Biochemist: The target is a DNA-binding helix-turn-helix protein from Bacillota, possibly just one domain of it.

Target sequence: MLMAVQYNKLFKMMIDRKMTNNQLAKQAGISLNIITRLKRDEYIAMQTIEKICIALDCGVDDILEFIPESQQ

Starting nanobody: QVQLVESGGGMVQPGGSLRLSCAASGFTFSSHSMSWVRRAPGKGPEWVSYISSKWGAGLYADSVKGRFTISRDNAKNTLYLQMNSLKPEDTALYYCARGFFIGLNYDYWGQGTQVTVSS

In silico complex, binder last:
């Protein structure tokens, strides 16, 4: 069974910290397009995940989780 | 109560070096990310550098990359900024700040230490 990634934890953290997309992009050194892709729950390069974790001072498990995909 | 006290500023010629210190008290220093922020004459605050608490990793504004190095000594509750190859445009009041680099909304600031770079 394949797993899907979700970044709901990241976006919840952004709400709790009152952080905008522009602020995350500037602080992590990532593009706004990357944030759009995160909102779509797309797979993102691990180097980008590292930048986010450093900028937010958190672990990987604080920003993403894997969930089961539906089977046909 | 949280206190942040900056020191180590001064006058230096272009190309010179300074090391700023920030003494922290009133909180668990090792658990908090920290930043250096500067304010040049007639300008608003500008983020300079950040260091994560969890990873010990530093981030830098493009204007200071390769010249400045942020570090911390958790045993001494002290944040440092090593400034090399100083330029006149680095002249500013330098602040130590606690919190995240989000719209410069740090929850605590020090009083600042003046750095003046002139020939």
């Amino acid at each position: 069974m394949l797993m899907a990634v979700q970044y709901n934890k990241l976006f919840k953290m952004m709400i709790d910290r009152k952080m905008t997309n522009n602020q995350l992009a500037k602080q992590a050194g990532i593009s706004l397009n990357i944030i759009t892709r995160l909102k779509r729950d797309e797979y993102i390069a691990m180097q980008t995940i590292e930048k986010i974790c450093i900028a937010l001072d958190c672990g990987v498990d604080d920003i993403l989780e894997f969930i089961p995909e539906s089977q046909q | 109560q949280v206190q942040l006290v900056e020191s180590g500023g001064g006058m230096v010629q272009p190309g010179g070096s300074l090391r700023l210190s920030c003494a922290a008290s009133g909180f668990t220093f090792s658990s908090h990310s920290m930043s250096w922020v500067r304010r040049a004459p007639g300008k608003g605050p500008e983020w300079v550098s950040y260091i994560s608490s969890k990873w010990g990793a530093g981030l830098y504004a493009d204007s200071v990359k390769g010249r400045f190095t942020i570090s911390r000594d958790n045993a001494k509750n002290t944040l440092y900024l090593q400034m090399n190859s100083l330029k006149p445009e680095d002249t500013a009041l330098y602040y130590c700040a606690r919190g995240f680099f989000i719209g410069l909304n740090y929850d605590y600031w020090g009083q600042g230490t003046q750095v003046t770079v002139s020939s």

Where is the site?

Structural biologist: It covers the target's helical residues Gln23, Lys26, Gln27, Cys53, Ile54 and Ala55, and its loop residues Asp57, Cys58 and Gly59. Numbering runs sequentially along each chain, without an antibody scheme. Every structure and binding verdict here comes from computation, not experiment.

Biochemist: Take a binder with proline in place of Ser33, aspartate in place of Phe101 and arginine in place of Ile102. Ser33, in CDR1, rests on target Asp57. In CDR3, Phe101 grazes target Gln27, and Ile102 grazes target Gln23 and Gln27. Do these replacements compromise recognition?

Structural biologist: No, predicted recognition improves, and this becomes the parent sequence. Pro33 still rests on target Asp57, and Asp101 remains peripheral. Arg102 lies against target Lys26 and Gln27, hydrogen-bonding the latter through its backbone. Binder Phe100 leaves target Arg17 and gains Gln27 and Ala55. CDR3 probably sits better against the helix, though no single replacement can take the credit.

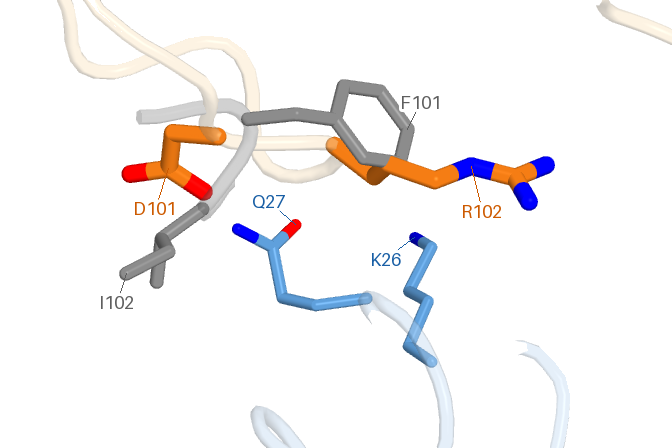
Arginine in place of Ile102 and aspartate in place of Phe101, with old side chains gray, new ones orange, and target Lys26 and Gln27 blue. Each close-up shows one of several predicted models, with close polar atoms joined by dashes; only those that persist from model to model count as bonds in the text.

Biochemist: Binder Ser53, in CDR2, hydrogen-bonds target Asp57 through both backbone and side chain, while binder Ala57 touches target Ile54. Would lysine in place of Ser53, tryptophan in place of Ala57 and threonine in place of the helix-contacting Arg102 be a gain or a loss?

Structural biologist: A large predicted loss, with no reliable placement on the target. Lysine may be too long to reproduce serine's bonds despite its favorable charge, and tryptophan may crowd target Ile54.

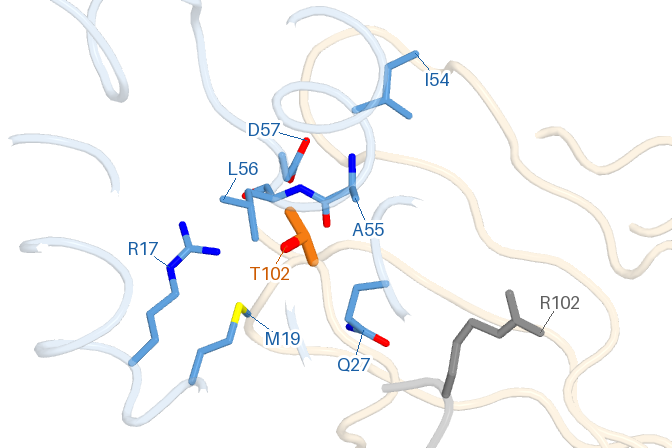
Threonine in place of Arg102, with target residues including Gln27, Ile54 and Asp57.

Biochemist: Binder Pro33 and Lys54 both touch target Asp57; the lysine also bonds to it through its backbone and reaches target Cys58 and Gly59. Is isoleucine in place of Pro33, with histidine in place of Lys54, bad news?

Structural biologist: Yes, predicted binding suffers badly, and no dependable complex emerges. A branched side chain and a ring may fit this loop less well than compact proline and flexible lysine.

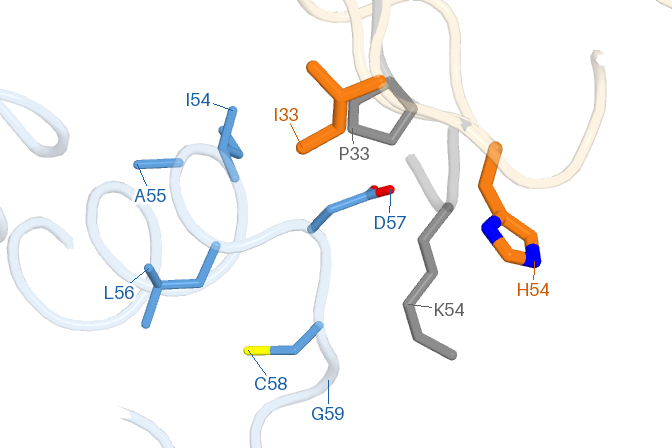
Histidine in place of Lys54 and isoleucine in place of Pro33, with target Ile54 through Gly59.

Biochemist: Help me understand asparagine in place of Ser53, tyrosine in place of Leu59 and tyrosine in place of Phe100. The serine bonds to target Asp57, the leucine covers target Ile54 and Ala55, and the phenylalanine meets target Ala55 and Gln27, with a backbone bond to the latter.

Structural biologist: Modelled recognition suffers greatly. Without a trustworthy pose, contacts cannot identify the cause, though larger side chains might disturb CDR2's fit.

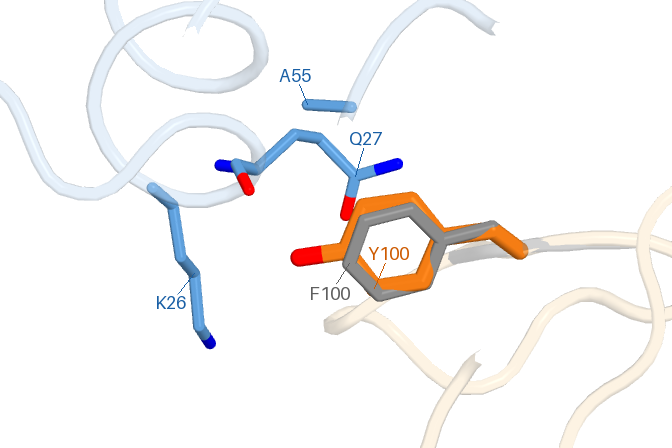
Tyrosine in place of Phe100, with target Lys26, Gln27 and Ala55.

Biochemist: Evaluate proline in place of Phe100, glycine in place of Asp101 and valine in place of Arg102. All three originals meet target Gln27, the aspartate only faintly. Better binder, worse or equivalent?

Structural biologist: Worse, by prediction. Val102 keeps arginine's contacts and Gly101 still brushes target Gln27, but Pro100 makes no lasting contact. Binder Leu59 gains target Gln27, while binder Tyr50 loses its packing against target Ile54. Removing the aromatic ring at position 100 plausibly contributes.

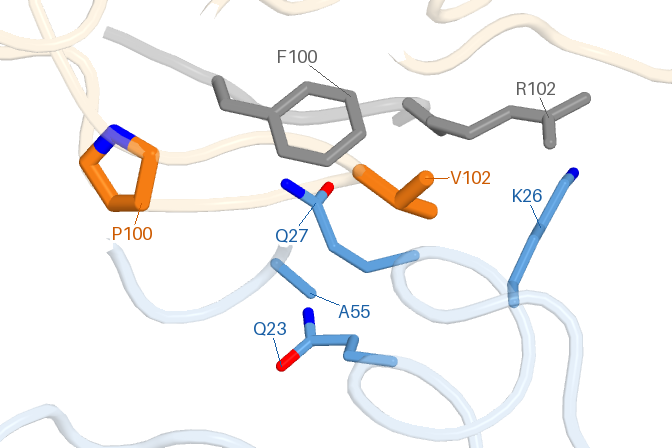
Valine in place of Arg102 and proline in place of Phe100, with target Gln23, Lys26, Gln27 and Ala55.

Biochemist: Binder Ser52 skims target Ile54 and Asp57, beside the bonds made by binder Ser53. Binder Trp55 lies over target Ile54 and Cys58 and bonds to the cysteine's backbone. Do tyrosine in place of Ser52, histidine in place of Ser53 and methionine in place of Trp55 compromise recognition?

Structural biologist: Yes, predicted recognition is severely compromised, leaving the placement uncertain. Methionine lacks tryptophan's hydrogen-bond donor, and two rings may not fit where serines sit.

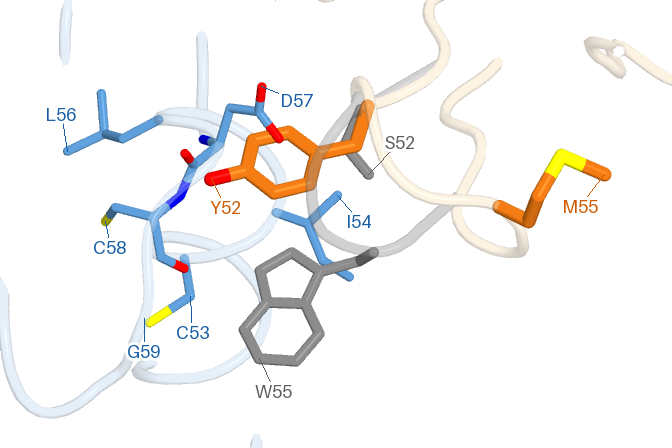
Methionine in place of Trp55 and tyrosine in place of Ser52, with target residues including Ile54, Asp57 and Cys58.

Biochemist: Would arginine in place of Ser52, methionine in place of Lys54 and lysine in place of Phe100 be a gain or a loss? The first two originals border target Asp57, and the third rests on target Gln27 and Ala55.

Structural biologist: A heavy computed loss, with no convincing complex. The acidic target Asp57 might seem to invite arginine, but fit may matter more here than charge.

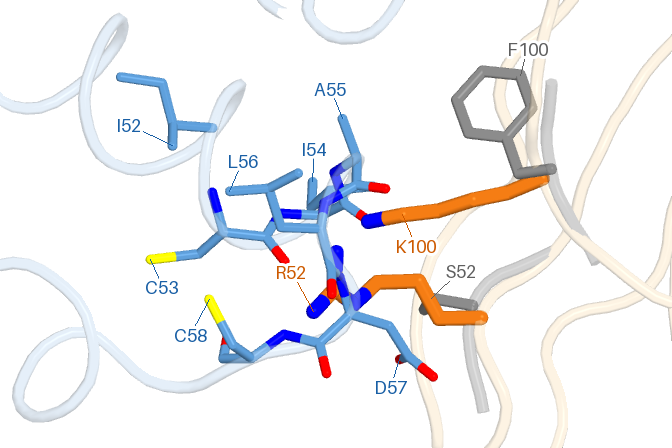
Lysine in place of Phe100 and arginine in place of Ser52, with target Ile52 through Cys58.

Biochemist: Consider asparagine in place of Pro33, leucine in place of Phe100 and serine in place of Asp101, changing the binder's contacts with target Asp57, Ala55 and Gln27. Is that bad news?

Structural biologist: Yes, expected binding falls sharply, and the nanobody has no clear position. Leucine is hydrophobic but lacks a flat ring, and losing proline may loosen CDR1.

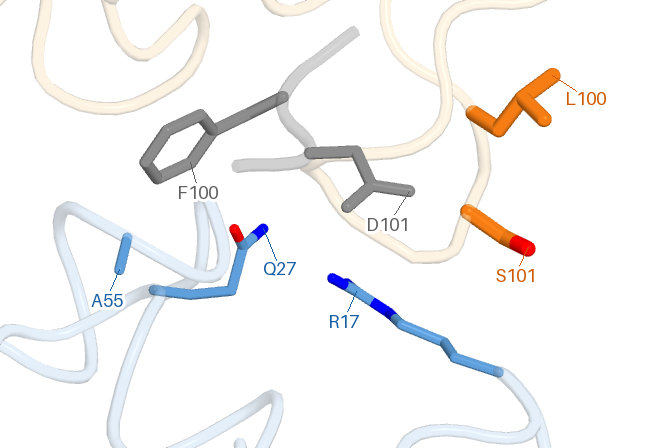
Leucine in place of Phe100 and serine in place of Asp101, with target Arg17, Gln27 and Ala55.

Biochemist: How is recognition affected by threonine in place of both Phe100 and Asp101, with tyrosine in place of Arg102? That stretch contacts target Lys26, Gln27 and Ala55.

Structural biologist: Predicted recognition suffers. Tyr102 preserves arginine's packing and backbone bond, but both threonines merely brush target Gln27. Lost packing at position 100 is again a likely cost.

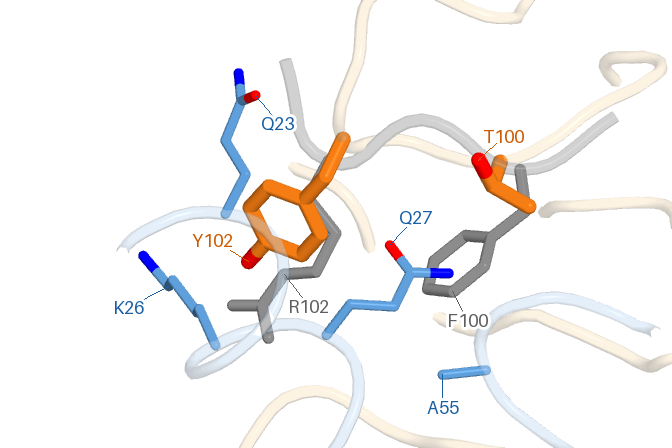
Tyrosine in place of Arg102 and threonine in place of Phe100, with target Gln23, Lys26, Gln27 and Ala55.

Biochemist: Evaluate valine in place of Phe29, glycine in place of Asp101 and asparagine in place of Gly103. The aspartate grazes target Gln27, and the others make no persistent contact.

Structural biologist: A far worse binder, as modelled. Val29 stays off the target, while Gly101 and Asn103 skim target Gln27 and Gln23, respectively. Binder Phe100 gains target Leu56 but loses its backbone bond to Gln27. Binder Tyr50 and Lys54 lose their packing against target Ile54 and Asp57, respectively. The damage may be indirect, since Phe29 typically supports CDR1 from within and moving a glycine can reshape CDR3.

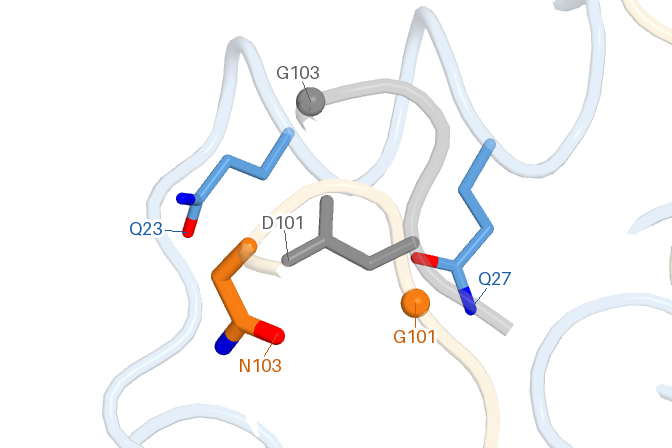
Glycine in place of Asp101 and asparagine in place of Gly103, with target Gln23 and Gln27.

Biochemist: Does tyrosine in place of Pro33, with glutamine in place of Asp101, compromise recognition? The proline sits against target Asp57, and the aspartate just reaches target Gln27.

Structural biologist: Yes, severely in the prediction, which offers no credible pose. Tyrosine may be too bulky beside the target loop.

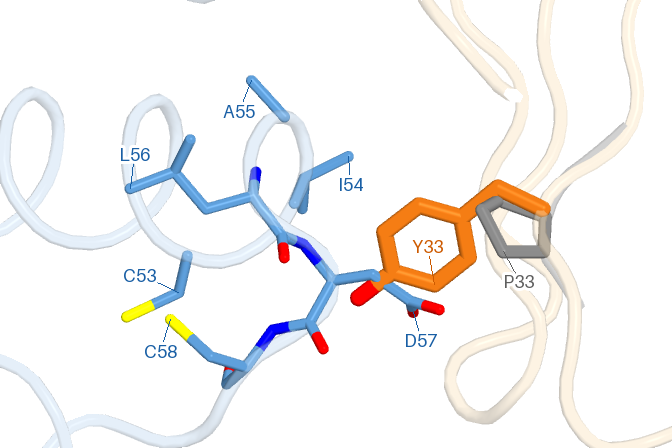
Tyrosine in place of Pro33, with target Cys53 through Cys58.

Biochemist: Binder Tyr50 touches target Ile54 and hydrogen-bonds the backbone there and at Ala55, while binder Ser52 skims target Ile54 and Asp57. Would tryptophan in place of Tyr50 and phenylalanine in place of Ser52 be a gain or a loss?

Structural biologist: A large predicted loss, without a settled arrangement. Tyrosine's hydroxyl disappears, and the added bulk probably obstructs close approach.

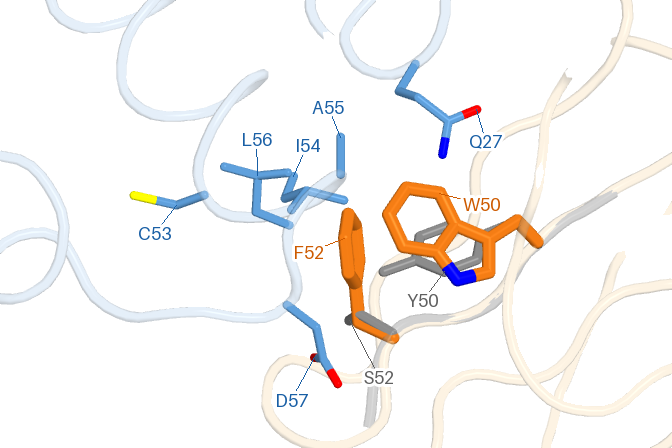
Tryptophan in place of Tyr50 and phenylalanine in place of Ser52, with target residues including Ile54, Ala55 and Asp57.

Biochemist: Is proline in place of Ser53, with asparagine in place of Lys54, bad news? Both originals bond to target Asp57 through their backbones.

Structural biologist: Yes, computed binding drops steeply, and the pose is unresolved. Proline has neither a backbone NH nor a hydroxyl, so it likely dismantles the grip on that carboxylate.

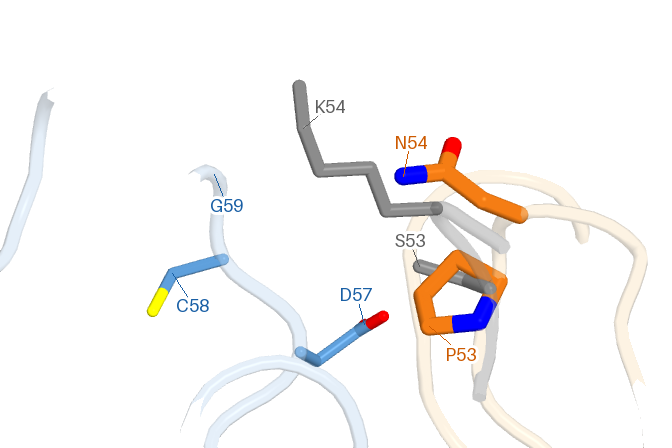
Asparagine in place of Lys54 and proline in place of Ser53, with target Asp57, Cys58 and Gly59.

Biochemist: Walk me through glutamine in place of both Phe100 and Asp101. The ring covers target Gln27 and Ala55, while the aspartate hardly reaches Gln27.

Structural biologist: Predicted recognition suffers greatly, with no reliable complex to inspect. Flexible, polar glutamine is presumably a poor substitute for the ring.

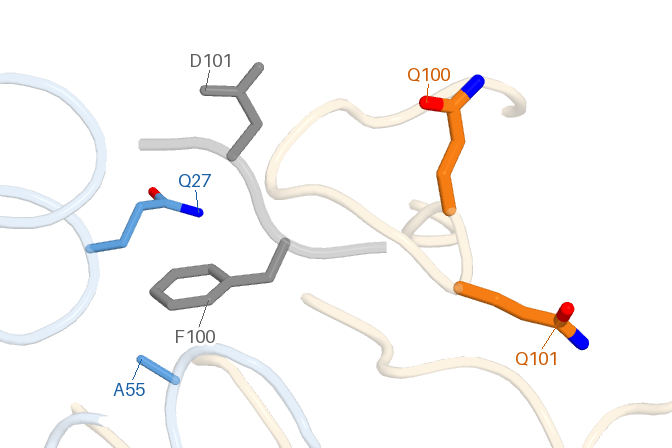
Glutamine in place of Phe100 and Asp101, with target Gln27 and Ala55.

Biochemist: Evaluate tyrosine in place of Phe100, on that same patch, with asparagine in place of Gly103, which has no stable contact. Better, worse or equivalent?

Structural biologist: A far better binder by prediction, and the new parent sequence. Tyr100 keeps phenylalanine's packing and backbone bond and adds a hydrogen bond to the backbone of target Gln27. Asn103 brushes target Gln23 and Lys26, and binder Asp101 now bonds to target Gln23. The added hydroxyl plausibly helps, but neither replacement is isolated. Each also appears in a much poorer variant, so the accompanying changes matter.

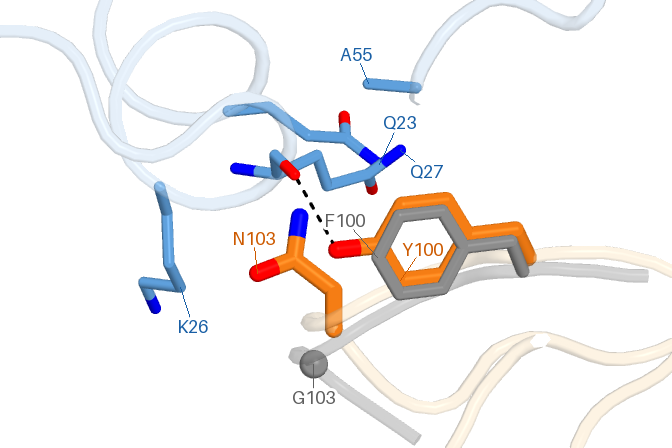
Tyrosine in place of Phe100 and asparagine in place of Gly103, with target Gln23, Lys26, Gln27 and Ala55.

Biochemist: Do alanine in place of Tyr50, aspartate in place of Ser52 and phenylalanine in place of Tyr100 compromise recognition? The tyrosines bond to the target backbone at Ile54 and Gln27, respectively, and the serine skims target Ile54 and Asp57.

Structural biologist: Yes, modelled recognition is badly compromised, and no placement is trustworthy. Both tyrosine hydroxyls are gone, and the new aspartate may repel target Asp57.

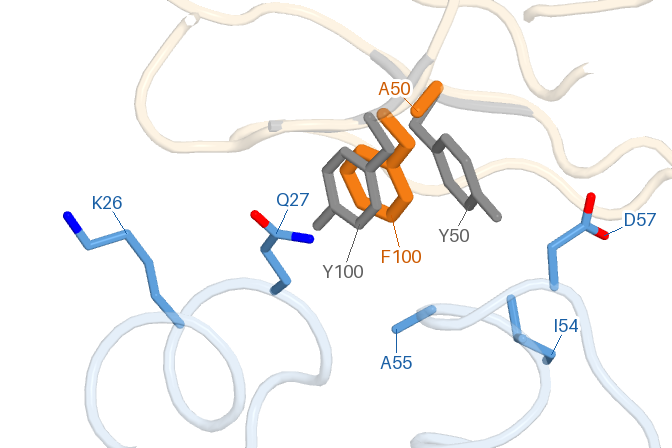
Phenylalanine in place of Tyr100 and alanine in place of Tyr50, with target residues including Gln27, Ile54 and Ala55.

Biochemist: Which variant ranks highest overall?

Structural biologist: The one carrying Pro33, Tyr100, Asp101, Arg102 and Asn103. Its predicted binding is far better than the starting nanobody's, with moderate confidence in the interface.

Its sequence: QVQLVESGGGMVQPGGSLRLSCAASGFTFSSHPMSWVRRAPGKGPEWVSYISSKWGAGLYADSVKGRFTISRDNAKNTLYLQMNSLKPEDTALYYCARGYDRNLNYDYWGQGTQVTVSS

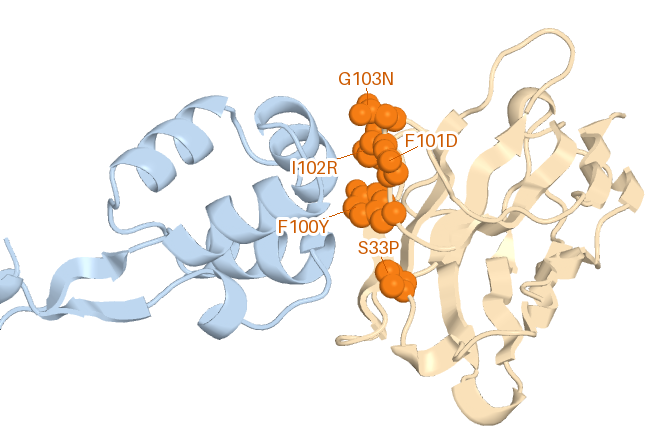
The whole final complex, with the target pale blue, the binder pale orange and side chains that differ from the start as orange spheres.

Biochemist: What does this target want from a binder?

Structural biologist: The predictions favor two adjoining grips. Around target Asp57, they favor compact Pro33, the hydroxyl of Ser53 and backbone bonds from Ser53 and Lys54, with a small Ser52 alongside. Binder Tyr50 and Trp55 offer rings that both pack and hydrogen-bond to the target backbone, joining binder Ala57 and Leu59 around target Ile54.

At the helix bearing target Gln27, they favor binder Tyr100's ring and hydroxyl, accompanied by Asn103, with binder Asp101 bonding to target Gln23. Binder Arg102 packs against and bonds to target Lys26 and Gln27, although valine and tyrosine can make similar contacts.

They disfavor variants that enlarge binder positions 33, 52 or 53, or remove the ring at 29, 50, 55 or 100. Because every variant combines replacements, these preferences remain inferences about individual positions.